The binder covers a surface of the MoaD/ThiS family protein from a Kiritimatiellia bacterium that runs across several β-strands and onto the loops and short helices around them. All structures here are models, and every gain or loss in binding comes from calculation, not experiment.

The target's sequence is: MTIQLQIPPRVAAGIGCDPGLRIDDAKSLREMRGSVAHQWPALAGRLWADDGGSRPQIRWFVNGIDSRYLHQMDTRLFDGDLVVVIPETLWDE

The starting design, a 66-residue minibinder, is: SSEFVGIARPKDPKDKNKLAKILFFGNKIFVVVIENGRPLTLHQAKDEEELMEVLKSLGVDEVEYV

Modelled complex:
Amino acid sequence: MTIQLQIPPRVAAGIGCDPGLRIDDAKSLREMRGSVAHQWPALAGRLWADDGGSRPQIRWFVNGIDSRYLHQMDTRLFDGDLVVVIPETLWDE
Amino acid sequence: SSEFVGIARPKDPKDKNKLAKILFFGNKIFVVVIENGRPLTLHQAKDEEELMEVLKSLGVDEVEYV
């Protein structure tokens, strides 16, 4: 089971990773935090809040749908799903 | 490279509350559809041809690049 996680290129550059990541064995947005933290600990801190929830300054899209209109961090993930993280600043300006 | 490259607005007056923002994330193109100031959906385009198809489906024939 593999999830495609696309993060902003500037975030990826700051972490030192590819902006297109493949995440194995995450069954929800919440579970994905653990998988990301295992390989990229600093990235997990950038993407999830300290309590494991979403950060208010970013949006999570799952297969093109904003997760706030799904089940937020409990949104289920399936093999081949595309998860895109977009910073709030890209649409408020 | 810039992550935000353009804004597109539908021509139809009934769609005046809609806006599409075009984002360049590495070698990928994303279109975020915003309605009444709220991001609702995201579309991926693999190249400029597919981008124009997405924009056409939104009623857009012109992009303002920034």
């Amino acid at each position: 089971m593999t999830i495609q996680l696309q993060i902003p290129p500037r975030v990826a550059a700051g972490i030192g990773c590819d902006p297109g990541l493949r995440i194995d064995d995450a069954k929800s947005l919440r579970e994905m935090r653990g998988s990301v933290a295992h390989q990229w600990p600093a990235l997990a801190g950038r993407l999830w809040a300290d309590d494991g929830g979403s950060r208010p300054q970013i949006r999570w899209f799952v297969n093109g749908i904003d997760s706030r209109y799904l089940h937020q961090m409990d949104t289920r993930l399936f093999d081949g799903d595309l998860v895109v993280v977009i910073p709030e600043t890209l649409w408020d300006e | 490279s810039s992550e935000f490259v353009g804004i597109a607005r539908p021509k139809d007056p009934k769609d005046k509350n809609k806006l599409a923002k075009i984002l360049f994330f590495g070698n990928k193109i994303f279109v975020v559809v915003i309605e009444n100031g709220r991001p609702l959906t995201l579309h991926q385009a693999k190249d400029e041809e597919e981008l124009m198809e997405v924009l056409k489906s939104l009623g857009v024939d012109e992009v303002e690049y920034v």

Every change is made in the binder. Each mutant is built from and compared with the current lead, meaning the best design so far, which at first is the starting design.

What does Phe4→Tyr + Phe25→Ile do?

Prediction: The pair is harmful, and the model can no longer place the binder reliably. In the starting design, Phe4 on the first strand has no steady contact, while Phe25 on the second lies against the target's Ile7, Pro8, Pro9, Ile86 and Leu90. Isoleucine may be too small to span that nonpolar patch as a flat ring does, though the tyrosine could also contribute. The starting design stays.

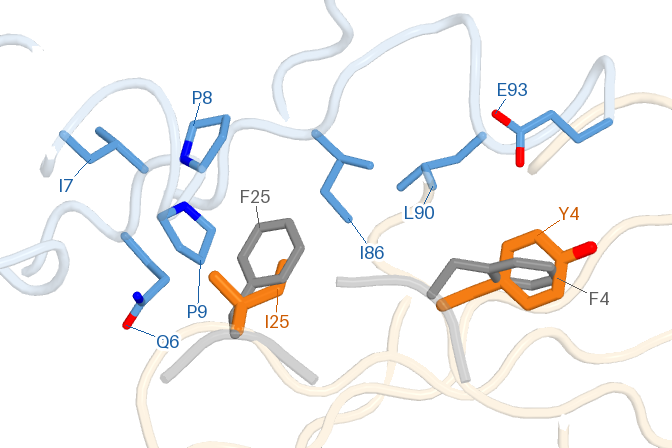
Phe4→Tyr + Phe25→Ile near the target's Ile7, Pro8, Pro9, Ile86 and Leu90, with old side chains in gray, new ones in orange and target residues in blue. Here and below, any dashes link polar atoms that lie close in one sampled model; only those that persist from model to model count as bonds in the text.

How does Ser1→Tyr fare?

Prediction: It is harmless, with no clear gain either. Serine and tyrosine alike only graze the target's Arg10 from the tip of the chain, where a large ring probably finds little to bury itself against. The change is not kept.

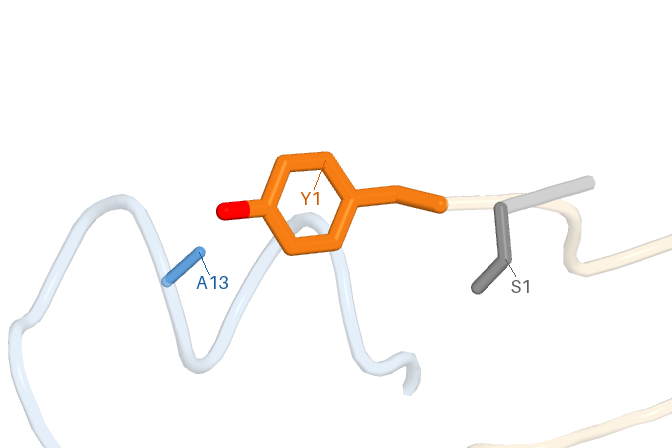
Ser1→Tyr, shown with the target's Ala13.

What follows from Leu40→Asn?

Prediction: The effect is neutral. Leu40, on the fourth strand, rests on the target's Tyr69. Asparagine gives up that contact, but its backbone hydrogen-bonds to the backbone of the target's Asp66, and the binder's Pro39 now meets the target's Arg59. Gains and losses may roughly cancel, and Leu40 stays.

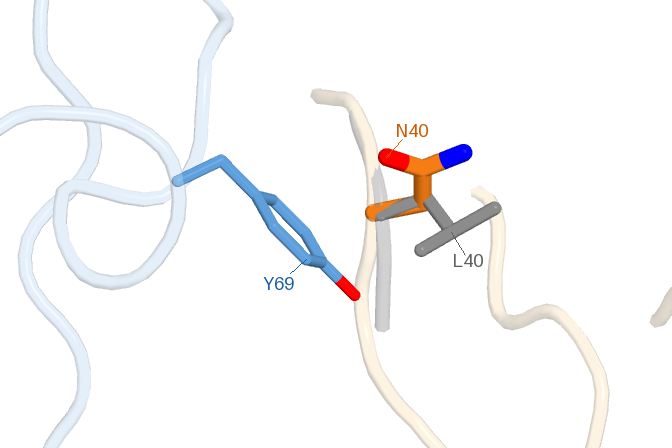
Leu40→Asn beside the target's Tyr69.

What about Lys21→Arg + Leu23→Ile, both on the second strand?

Prediction: Together they are helpful. Lys21 lies against the target's Leu90 and Trp91 and hydrogen-bonds to both their backbones; arginine keeps the bond to Leu90 and the packing on Trp91. Ile23 touches the target's Ile86 and Leu90 just as leucine does, and the binder's Val5 newly reaches Leu90. A closer fit around this hydrophobic helix is plausible, but the credit cannot be divided. This mutant becomes the current lead.

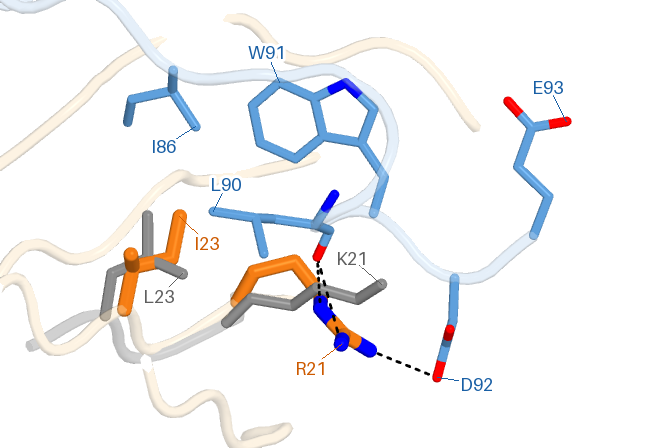
Lys21→Arg + Leu23→Ile with the target's Ile86, Leu90 and Trp91.

What is the effect of Phe30→Val?

Prediction: It is strongly negative, leaving no dependable model of the complex. From the third strand, Phe30 covers Gln6 and Val84 on the target's sheet. Valine is also hydrophobic but much shorter, so reach seems to matter here. Phe30 stays.

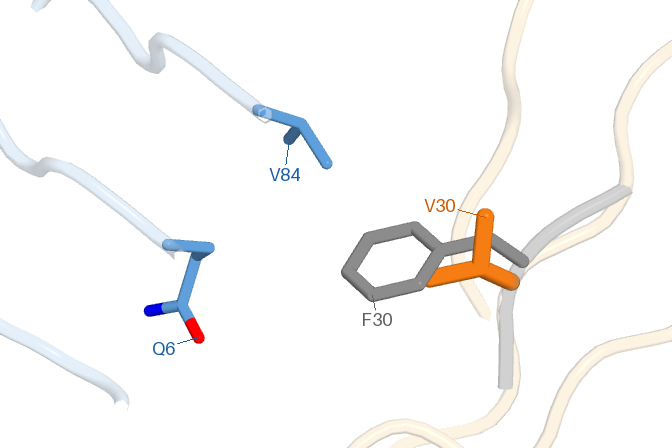
Phe30→Val opposite the target's Gln6 and Val84.

How does the binder respond to Ile23→Val + Leu42→Ala?

Prediction: This mutant is very harmful, and its position on the target becomes uncertain. In the current lead, Leu42 on the fourth strand nestles among the target's Phe61, Gly64, Val84 and Ile86, with a backbone-to-backbone hydrogen bond to Gly64. Ile23 meets Ile86 too. Trimming both probably leaves gaps in a shared hydrophobic patch, though either might suffice. Neither is kept.

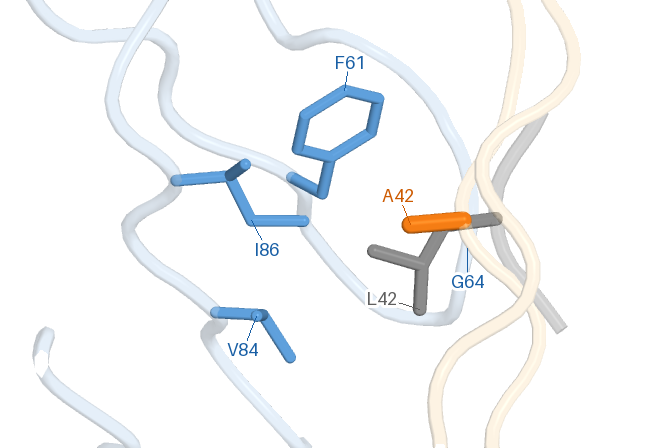
Leu42→Ala among the target's Phe61, Gly64, Val84 and Ile86.

What comes of Ile34→Trp + Leu40→Val?

Prediction: The effect is positive. Position 34, on the third strand, touches the target's Trp91 before and after, but now offers it an aromatic ring, and the binder's Ile23 also reaches Trp91. Val40 retains the contact with the target's Tyr69 while adding the backbone bond to Asp66, combining what leucine and asparagine each provide. Either change could explain the gain, and both pass into the current lead.

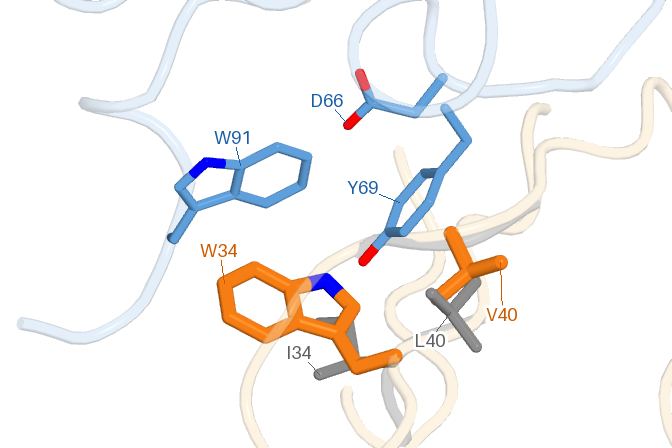
Ile34→Trp + Leu40→Val with the target's Asp66, Tyr69 and Trp91.

Where does Arg21→Lys leave the design?

Prediction: The reversal is very harmful. Both side chains lie against the target's Trp91, and lysine even adds a hydrogen bond to its backbone, while the binder's Glu3 gains contact with the target's Arg10. The contacts do not explain the loss. Arginine's flat guanidinium group may suit the indole ring better than lysine's amine does, since the charge is the same. Arg21 stays.

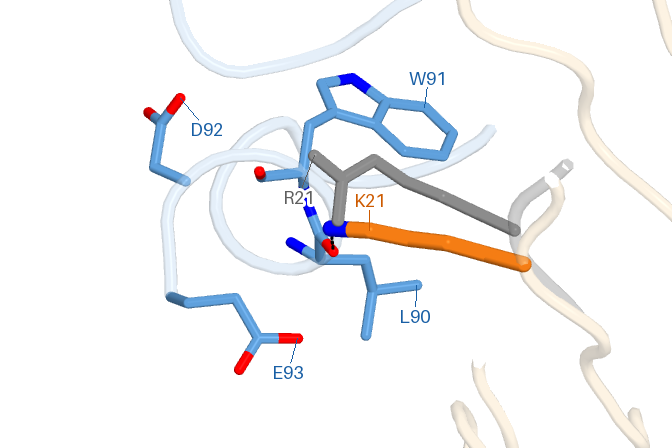
Arg21→Lys near the target's Leu90, Trp91, Asp92 and Glu93.

What happens with Val32→Gln + Trp34→Ile?

Prediction: The effect is strongly negative, and no convincing bound arrangement emerges. In the current lead, Val32 on the third strand contacts the target's Phe61 and Trp91, with Trp34 also on Trp91. Earlier designs dock with Ile34, which casts suspicion on placing a polar amide against two aromatic rings, but glutamine is not tested alone. Both changes are dropped.

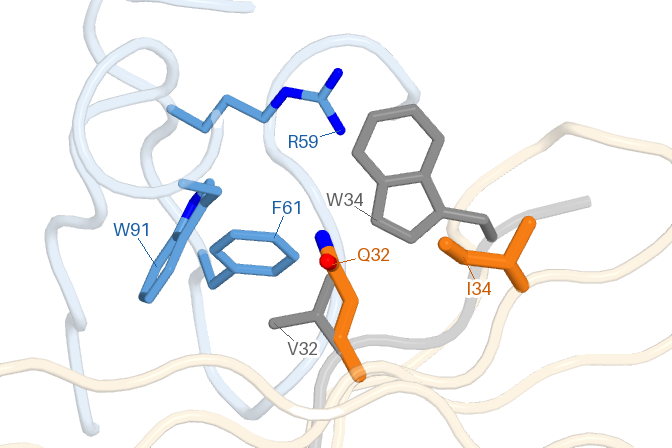
Val32→Gln + Trp34→Ile with the target's Arg59, Phe61 and Trp91.

How does Trp34→Phe compare?

Prediction: This change is helpful. Phenylalanine keeps the contact with the target's Trp91, while the binder's Pro39 gains the target's Phe61 and its Glu3 gains Arg10. The smaller ring may preserve aromatic packing while letting its neighbors settle closer. The current lead now carries Phe34.

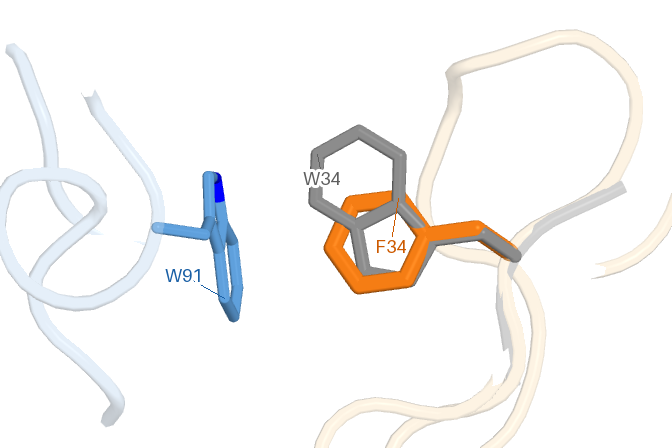
Trp34→Phe next to the target's Trp91.

What does Glu3→Ile bring?

Prediction: It is very harmful. Glu3, on the first strand, lies against the target's Pro9 and Arg10 and hydrogen-bonds to the Arg10 backbone. Isoleucine cannot make that bond with its side chain and touches the target's Leu90 instead. Contacts shift elsewhere too: the binder's Phe25 gains Ile7, but Val5 loses Leu90, Pro39 loses Phe61, and Lys28 trades its hydrogen bond to Gln6 for simple packing. The glutamate appears to anchor this edge, and it stays.

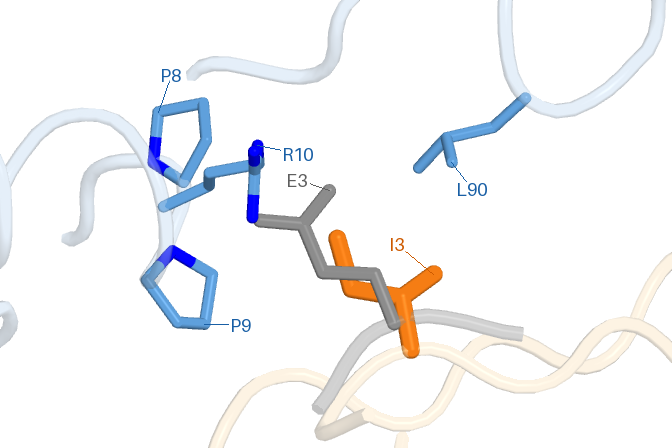
Glu3→Ile near the target's Pro8, Pro9, Arg10 and Leu90.

What is the result of Phe25→Gly?

Prediction: The effect is strongly negative, with no trustworthy placement of the binder. Glycine removes the ring that covers the target's Pro8, Pro9, Ile86 and Leu90, and its flexibility may also loosen the strand. This single change supports the idea that losing Phe25 hurts the earlier isoleucine mutant as well. Phe25 stays.

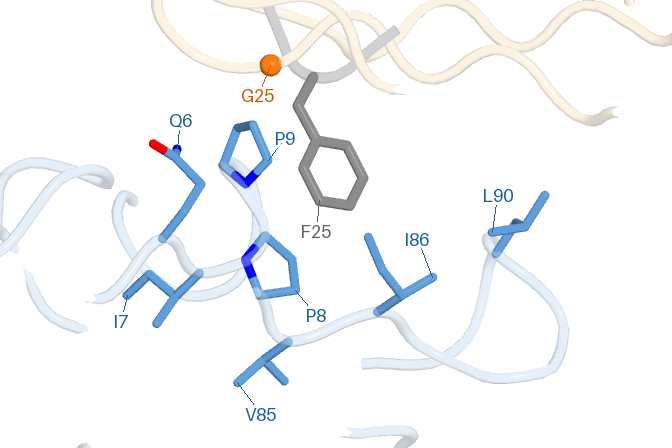
Phe25→Gly facing the target's Pro8, Pro9, Ile86 and Leu90.

How does Ser2→Tyr + Leu42→His turn out?

Prediction: The combination is very harmful, and the model cannot settle on how the proteins meet. Ser2 only brushes the target's Pro9 and Arg10, whereas Leu42 fills the hollow by Phe61, Val84 and Ile86. A polar histidine ring is likely a poor match for that hollow, although crowding by tyrosine cannot be excluded. The current lead stands.

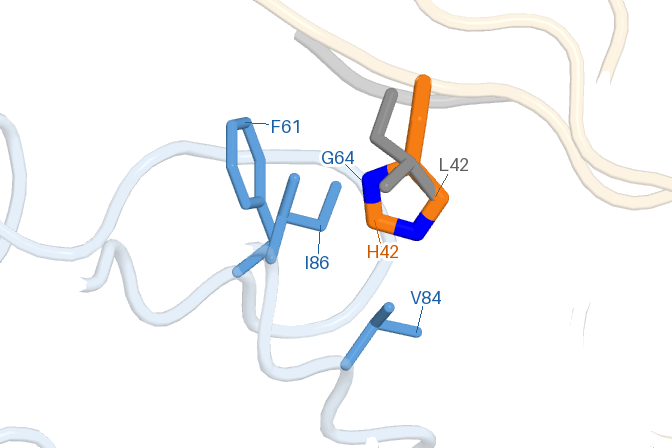
Leu42→His among the target's Phe61, Gly64, Val84 and Ile86.

What does Ser2→Glu do?

Prediction: It is very helpful. Where serine hardly reaches, glutamate lies along the target's Pro8, Pro9, Arg10 and Leu90 and hydrogen-bonds to the Arg10 backbone. It takes over from the binder's Glu3, which loses its contacts there, and Phe25 extends onto the target's Gln6 and Ile7. A carboxylate suits the start of a helix, where backbone NH groups are exposed, and position 2 seems to deliver it with better packing. This mutant becomes the current lead.

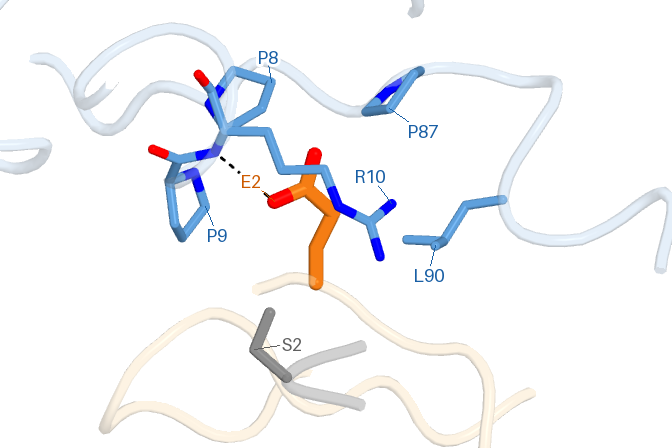
Ser2→Glu with the target's Pro8, Pro9, Arg10 and Leu90, the old binder laid onto the new pose.

What is the outcome of Phe4→Leu + Glu35→Arg?

Prediction: The effect is negative. In the current lead, Phe4 contacts the target's Leu90 and Trp91; leucine keeps only Leu90. The binder's Glu2 also stops packing against the target's Arg10, though Lys28 gains a hydrogen bond to Gln6. Position 35 has no steady contact with either side chain, so the lost ring is the likelier cause, but the charge reversal could act indirectly. Neither change is kept.

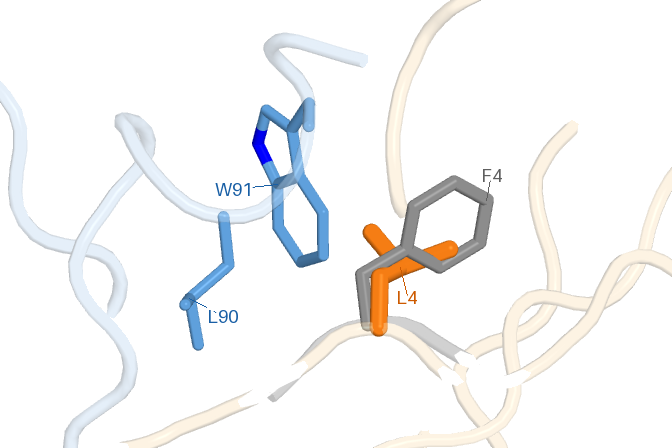
Phe4→Leu beside the target's Leu90 and Trp91.

What follows from Ile23→Val + Phe34→Val?

Prediction: The pair is very harmful. Ile23 touches the target's Ile86, Leu90 and Trp91, and Phe34 touches Trp91, but neither valine holds a steady contact. The bond to the target's Arg10 backbone also passes from Glu2 back to Glu3, and Ser1 gains a hydrogen bond to Arg10. Shortening both side chains probably loosens the hold on the Trp91 helix, with the share of each unknown. The current lead is retained.

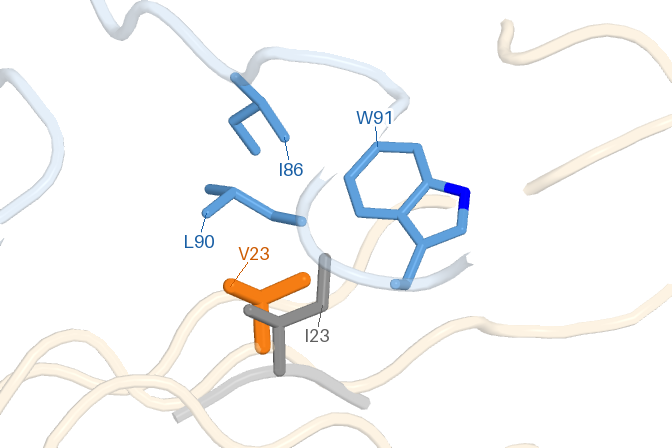
Ile23→Val with the target's Ile86, Leu90 and Trp91.

How does Phe4→Ile + Phe30→Arg fare?

Prediction: The effect is strongly negative. Ile4 still touches the target's Leu90 and Trp91. Arg30 hydrogen-bonds to the target's Gln6 but gives up phenylalanine's packing on Gln6 and Val84. The binder's Glu2 also loses its hold on Arg10, and Ile23 loses Ile86. Together with the valine result at position 30, this suggests that the site favors a broad nonpolar ring, although Ile4 may share the blame. Both changes are dropped.

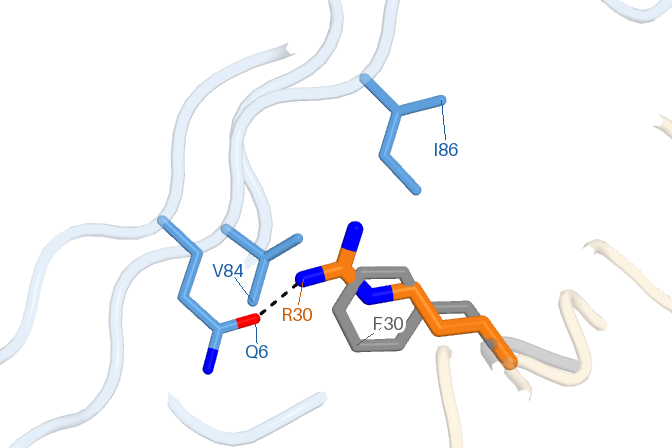
Phe30→Arg opposite the target's Gln6, Val84 and Ile86.

The best design overall carries Ser2→Glu + Lys21→Arg + Leu23→Ile + Ile34→Phe + Leu40→Val. It is predicted to bind far better than the starting design, and its interface is modelled with confidence.

Its sequence is: SEEFVGIARPKDPKDKNKLARIIFFGNKIFVVVFENGRPVTLHQAKDEEELMEVLKSLGVDEVEYV

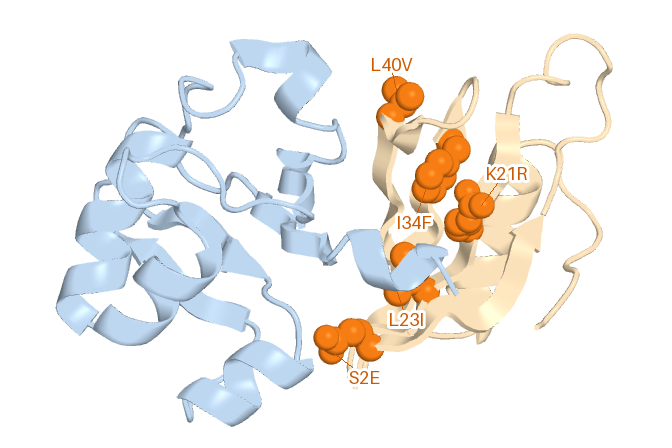
The whole final complex, with the target in pale blue, the binder in pale orange and the side chains that differ from the start as orange spheres.

For this target, the predictions favor full hydrophobic coverage with polar anchors at the edges. The binder's Phe25 should span the patch from the target's Pro8 and Pro9 to Ile86 and Leu90, and Phe30 should cover Gln6 and Val84. Around the target's Trp91, they favor arginine over lysine at binder position 21 and phenylalanine over tryptophan at 34. Mutants with paired changes also point, less directly, to Phe4, Ile23 and Val32 around that ring, and to Leu42 in the hollow by the target's Phe61, Val84 and Ile86.

At one edge, the predictions favor a glutamate that reaches the target's Arg10 backbone, best supplied from binder position 2. At the other, the backbones of the binder's Val40 and Leu42 pair with the target's Asp66 and Gly64. Binder positions 1 and 40 appear to allow some variety. The changes to avoid are those that shrink the central hydrophobic side chains, replace them with polar or charged ones, or remove the anchoring glutamate, since an extra hydrogen bond elsewhere does not appear to repay the loss.